Client: Which surface of the target does this nanobody cover?

Consultant: The target is a glycosyltransferase family 2 protein from Bacillota, possibly just one domain of it. The nanobody covers an exposed strand, a neighboring helix and nearby loops. All structures and binding outcomes here come from computation, not experiment.

Client: These are my sequences, numbered sequentially along each chain.

Target: MSENKEPLVTTVITTYKRKPEIVKRALDSIVGQTYDNIEIFVVNDCPTDKKLIEDLKNMIASSSGDRTVHYIVVEKNGGACRARNIALEKAKGKYFACLDDDDEWLPKKIELQVRALEEHPDAVIAYCNAVIRYADIGKETVRFNKKTK

Starting nanobody and first baseline: QVQLQESGGGLVQAGGSLRLSCAASERTFSIPYMGWFRQGPGKEREFAAAIVRRGGRTYYADSVKGRFTISRDNDKNTVYLQMNSLKPDDTAVYYCAAWKVLIYRGNKPDAAGAYWGQGTQVTVSS

Modelled complex:
Amino acid sequence: MSENKEPLVTTVITTYKRKPEIVKRALDSIVGQTYDNIEIFVVNDCPTDKKLIEDLKNMIASSSGDRTVHYIVVEKNGGACRARNIALEKAKGKYFACLDDDDEWLPKKIELQVRALEEHPDAVIAYCNAVIRYADIGKETVRFNKKTK
Amino acid sequence: QVQLQESGGGLVQAGGSLRLSCAASERTFSIPYMGWFRQGPGKEREFAAAIVRRGGRTYYADSVKGRFTISRDNDKNTVYLQMNSLKPDDTAVYYCAAWKVLIYRGNKPDAAGAYWGQGTQVTVSS
Repeated sequence: MSENKEPLVTTVITTYKRKPEIVKRALDSIVGQTYDNIEIFVVNDCPTDKKLIEDLKNMIASSSGDRTVHYIVVEKNGGACRARNIALEKAKGKYFACLDDDDEWLPKKIELQVRALEEHPDAVIAYCNAVIRYADIGKETVRFNKKTK
Repeated sequence: QVQLQESGGGLVQAGGSLRLSCAASERTFSIPYMGWFRQGPGKEREFAAAIVRRGGRTYYADSVKGRFTISRDNDKNTVYLQMNSLKPDDTAVYYCAAWKVLIYRGNKPDAAGAYWGQGTQVTVSS
């Protein structure tokens, strides 16, 4: 039934010249979310490093589990904001959340934030991701990008 | 051993319709993406459509949006491509594929590590 379907959340990791192991930690934290209906974008803003492109591709393939993962290699370096916008243009989610490539989310992050947003439909203001370093687990600022036309 | 097998190609007049089928082994059908790429005469292989296993979301190339519909039958381990309003430019060998990660280089989607079918010819006459 339609009321049993949870809304799709688009999640984005943007990365530039970062070791794949660091990006893997961020990706694993999204793959491991308790929330089911997630699509994941990893946007590599470094089109000139062929080895990193390949290493990230292999890491993503090994870490994606059952999640839908899109790996984007930009045509030209443009910075994190432009990289997020590239993912947003392809996004199909009702909600949009960004995660820095050197941070991670707690397992229930998306579940709790979607619950809160669904309880306040007039406040469908998109929030950018709050960055949570490993040492700060249990503290978070949550942002989802508002999906606008 | 055949992991993906296409059928349903053929000759059709412009404006017509065809439905392609891609039967997959149980193991290959569990891969997160299945879909279709096509290669027209003298052109590079290009993405046409994809459907994800989990949740059934669909993705289309701009050139086929609104005309092609991809679907998935989990009971038959089969993916279909319904092609309507066909144009001569749709003439191509259509390849079924299964892949784990959809990679984009700029705006060009490509299937990393894909398993490929043998292809089925679609010819659209004017």

What does Tyr59Leu do in the binder's CDR2?

Consultant: It is predicted to impair binding. Tyr59 hydrogen-bonds to target Glu39 and His70 and rests against His70 and Lys92. Leucine has neither ring nor hydroxyl, which may explain why the mutant has no reliable pose.

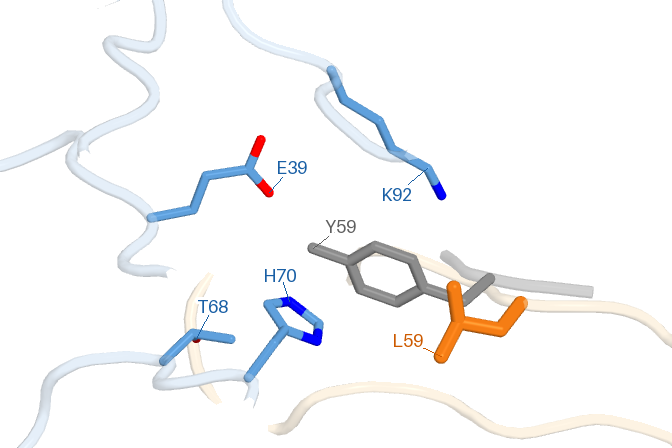
Tyr59Leu beside target Glu39, His70 and Lys92, with the old side chain gray, the new one orange and target residues blue. Here and below, any dashes link polar atoms that lie close in one sampled model; a bond that most other predictions lack is treated as absent in the text.

Client: And Pro32Ser, in CDR1?

Consultant: That is predicted to impair binding severely, leaving the pose uncertain. Pro32 only grazes target Gly65, so contacts don't explain it; proline's rigidity may shape the loop.

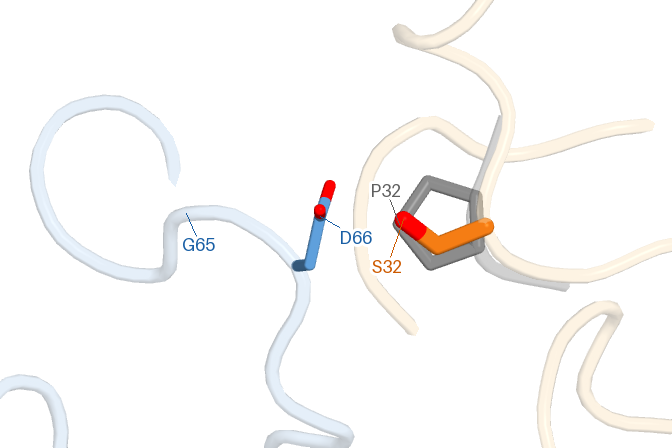
Pro32Ser overlaid on the baseline pose, near target Gly65 and Asp66.

Client: What about Tyr59Asn+Gly106Gln?

Consultant: The pair is predicted to impair binding greatly, with no dependable pose. It removes the Tyr59 ring and adds a side chain at CDR3's Gly106, whose backbone hydrogen-bonds to that of target Val73. Either replacement could be responsible.

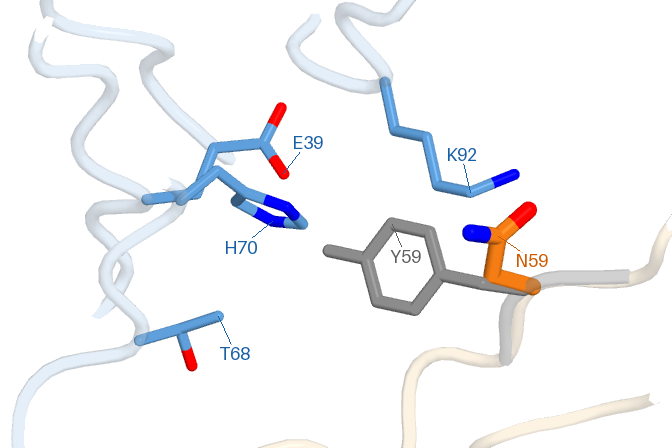
Tyr59Asn overlaid on the baseline pose, near target Glu39, His70 and Lys92.

Client: How does Tyr104Gln fare in CDR3?

Consultant: It is predicted to impair binding. Tyr104 lies against target His70, Ile72 and Lys90 while pairing its backbone with Tyr71 and Val73. Glutamine could make those backbone bonds, yet no trustworthy pose emerges, suggesting that the ring matters.

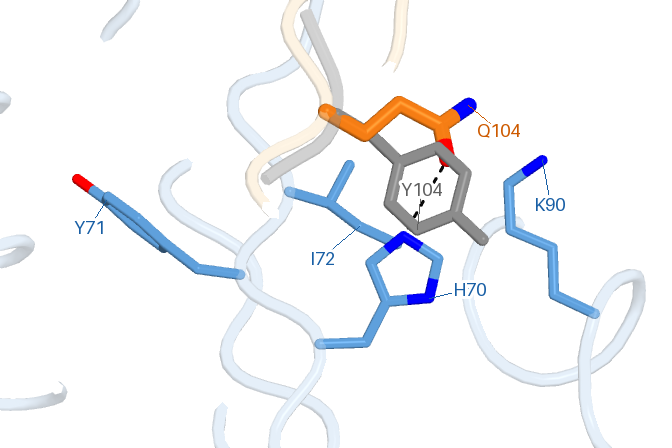
Tyr104Gln with target His70, Tyr71, Ile72 and Lys90.

Client: Back in CDR2, what about Arg57Trp?

Consultant: Predicted binding is essentially unchanged. Tryptophan keeps arginine's contact with target Leu8, loses its hydrogen bonds to Asn37 and Thr68, and reaches Lys92. Added packing may offset the lost bonds. Arg57 stays.

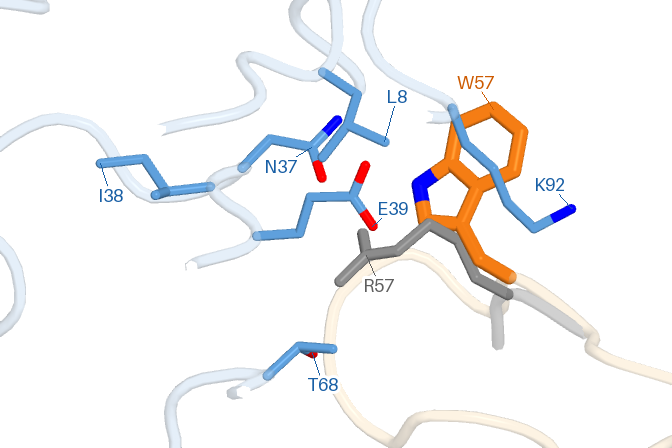
Arg57Trp among target Leu8, Asn37, Thr68 and Lys92.

Client: And Leu102Phe, in CDR3?

Consultant: This replacement is predicted to improve binding and enters the baseline. The backbone bonds to target Val69 and Tyr71 persist, and the new ring meets His70, plausibly a better partner for a flat side chain. Binder Val101 also gains contact with Val69, and Tyr104 a hydrogen bond to His70.

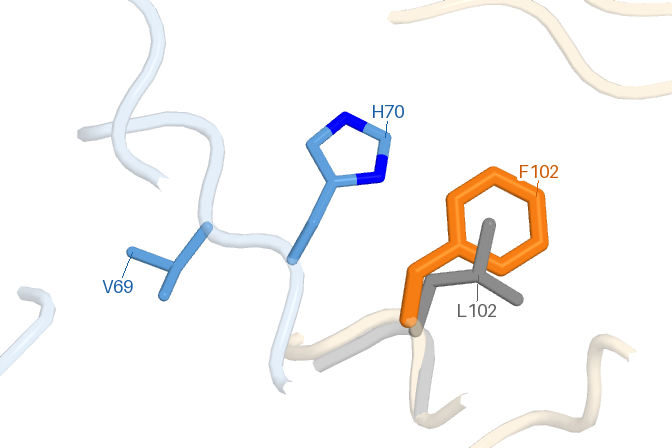
Leu102Phe beside target Val69 and His70.

Client: What happens with Val101Pro?

Consultant: It is predicted to impair binding sharply, and no convincing pose remains. Val101 nestles against target Ile60, Ala61 and Val69. Proline may fit that hydrophobic patch poorly or bend the backbone just before the strand pairing.

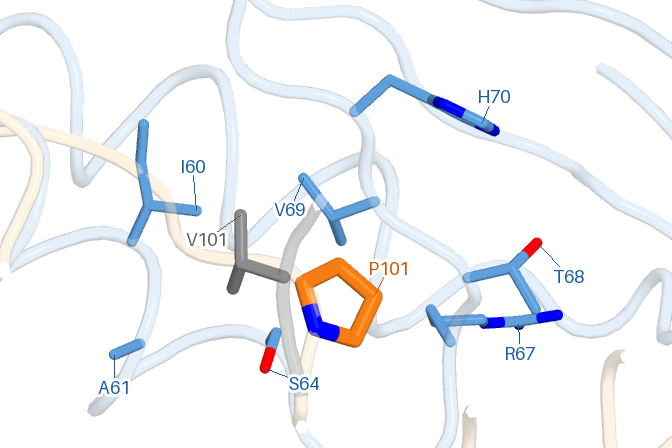
Val101Pro overlaid on the baseline pose, near target Ile60, Ala61 and Val69.

Client: How about Phe102Leu+Asn107Asp?

Consultant: Together they are predicted to impair binding. Leucine keeps the backbone bonds but gives up target His70. Asn107 only brushes target Glu75 and Lys90; aspartate forms a salt bridge with Lys90 but sits near the like-charged Glu75. Reverting to leucine could account for the loss, so aspartate's effect is unclear.

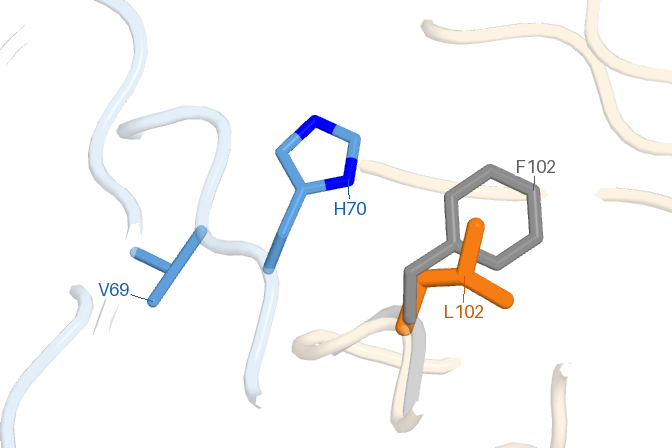
Phe102Leu next to target Val69 and His70.

Client: What does Arg105Tyr do?

Consultant: It is predicted to improve binding substantially and is carried forward. Arg105, in CDR3, makes only glancing contact with target Ile53, Val73 and Glu75. Tyrosine settles onto Val73, whose nonpolar side chain probably suits a ring better than a charge. Binder Tyr33 also gains contact with Val69.

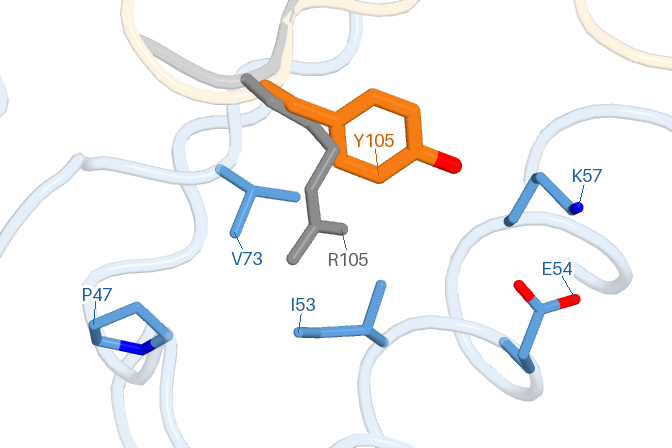
Arg105Tyr with target Ile53, Lys57 and Val73.

Client: And Lys108Asn, further along CDR3?

Consultant: Predicted binding stays about level. Neither residue makes lasting contact with the target, and the baseline keeps lysine.

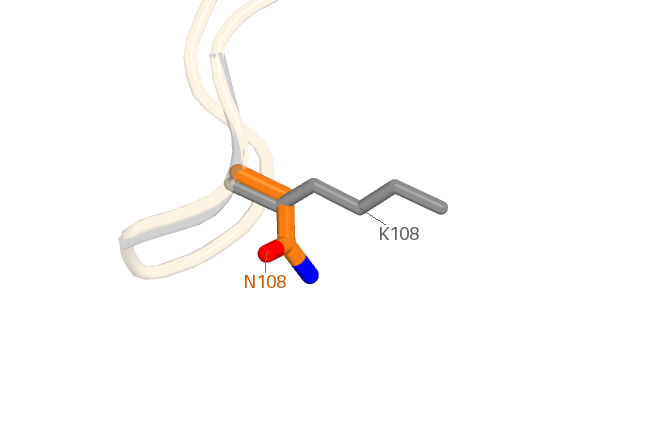
Lys108Asn, with no target residue close enough to draw.

Client: What about Lys100Thr+Phe102Tyr?

Consultant: This mutant is predicted to impair binding badly. Lys100 hydrogen-bonds to the backbone of target Ala61, while the shorter threonine only skims Ala61 and Ser64. Tyr102 retains phenylalanine's contacts. Elsewhere, binder Tyr33 loses its contact with Val69 and hydrogen bond to His70, and Arg57 loses a salt bridge to Glu39. Losing lysine's reach may matter, but so may the added hydroxyl.

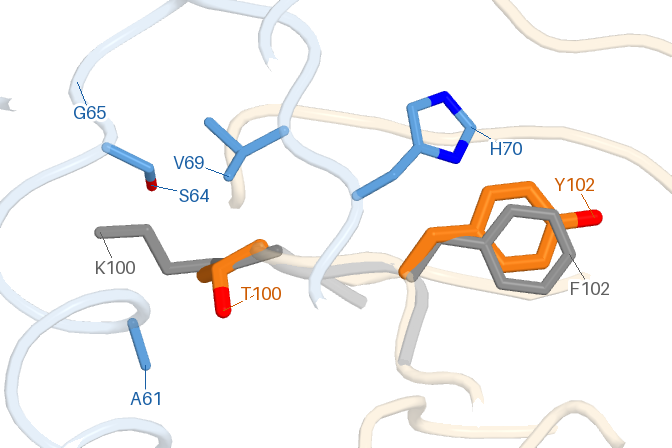
Lys100Thr+Phe102Tyr near target Ala61, Ser64, Val69 and His70.

Client: In CDR1, how does Ile31Gly+Tyr33Phe fare?

Consultant: The combination is predicted to improve binding and becomes the baseline. Position 31 has no stable target contact either way. Phe33 gives up tyrosine's contact with target Val69 and its hydrogen bonds to Val69 and His70, lying instead against Thr68 and His70. Binder Pro32 gains Thr68, while Arg53 loses its salt bridge to Asp66. The loop may seat better, but neither replacement can be credited alone.

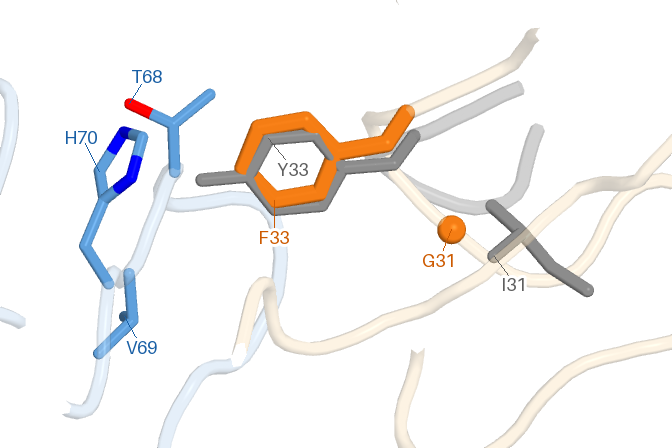
Ile31Gly+Tyr33Phe near target Thr68, Val69 and His70.

Client: And Phe33Tyr+Ile103Phe?

Consultant: They are predicted to impair binding. Tyr33 regains its hydrogen bonds to target Val69 and His70. Phe103 keeps isoleucine's contacts with Lys57 and Tyr71 and adds Val73. These gains don't explain the decline, and either replacement could cause it.

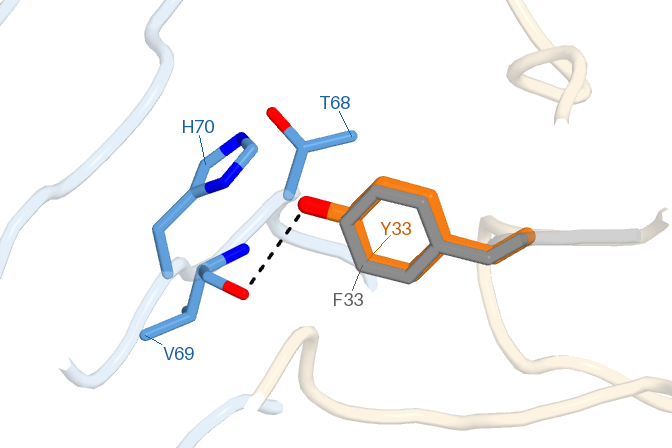
Phe33Tyr beside target Thr68, Val69 and His70.

Client: What about Tyr59Gln+Val101Pro?

Consultant: That pair is predicted to impair binding heavily, leaving no credible pose. It removes the ring lying against target His70 and Lys92, and the valine touching Ile60 and Ala61. Proline was already damaging alone, so this says little about glutamine.

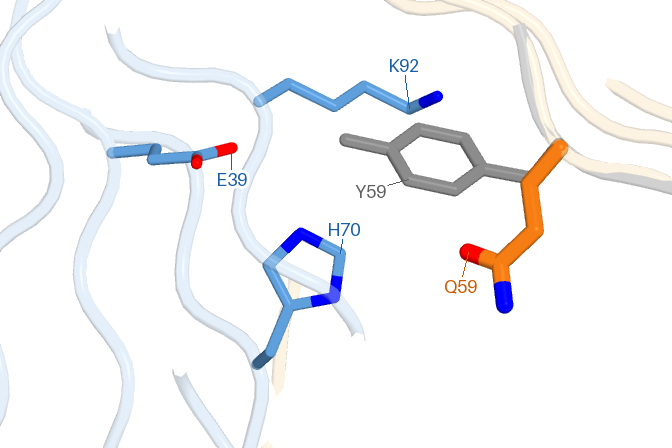
Tyr59Gln overlaid on the baseline pose, near target Glu39, His70 and Lys92.

Client: And Phe33Thr?

Consultant: It is predicted to impair binding by a wide margin. Phenylalanine spans target Thr68 and His70, whereas threonine hardly reaches Thr68. Binder Pro32 and Arg57 also lose Thr68, and new contacts from Pro32 and Arg54 to Asp66 don't compensate. The ring appears to seat this region.

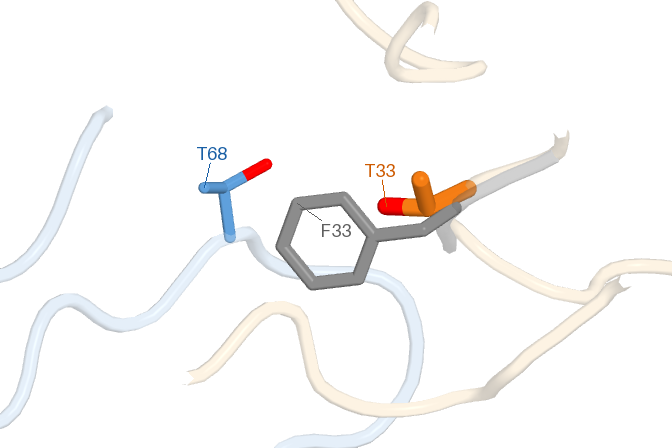
Phe33Thr near target Thr68, with the baseline binder overlaid on the mutant's pose.

Client: Which design comes out best?

Consultant: The one carrying Ile31Gly+Tyr33Phe+Leu102Phe+Arg105Tyr. It is predicted to bind far better than the start, with a confidently modelled interface.

Its sequence: QVQLQESGGGLVQAGGSLRLSCAASERTFSGPFMGWFRQGPGKEREFAAAIVRRGGRTYYADSVKGRFTISRDNDKNTVYLQMNSLKPDDTAVYYCAAWKVFIYYGNKPDAAGAYWGQGTQVTVSS

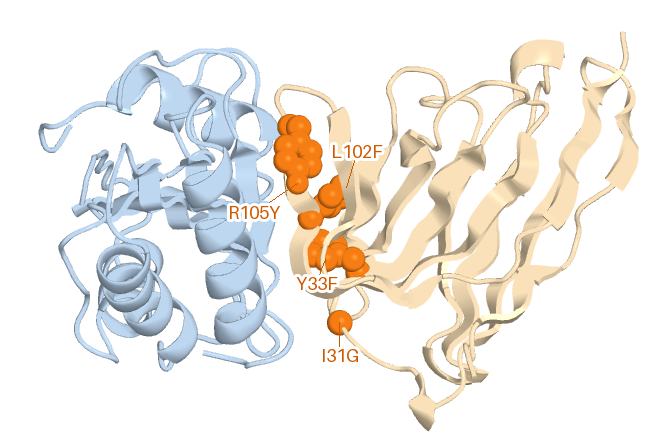
The final complex, target pale blue and binder pale orange, with side chains that differ from the start as orange spheres.

Client: So what does this target want from a binder?

Consultant: The predictions favor a CDR3 whose backbone, at positions 102, 104 and 106, pairs with the target strand at Val69, Tyr71 and Val73. They favor aromatic rings around target His70, from binder Phe33, Tyr59, Phe102 and Tyr104, with Tyr105 covering Val73. Binder Val101 and Ile103 supply aliphatic contacts along the helix, and Pro32 is worth keeping. Position 57 accepts arginine or tryptophan, and 108 lysine or asparagine.

They disfavor swapping the rings at 33, 59, 102 or 104 for smaller side chains, proline at 101, serine at 32, and Lys100Thr combined with Phe102Tyr. An extra hydrogen bond or salt bridge does not by itself ensure better predicted binding.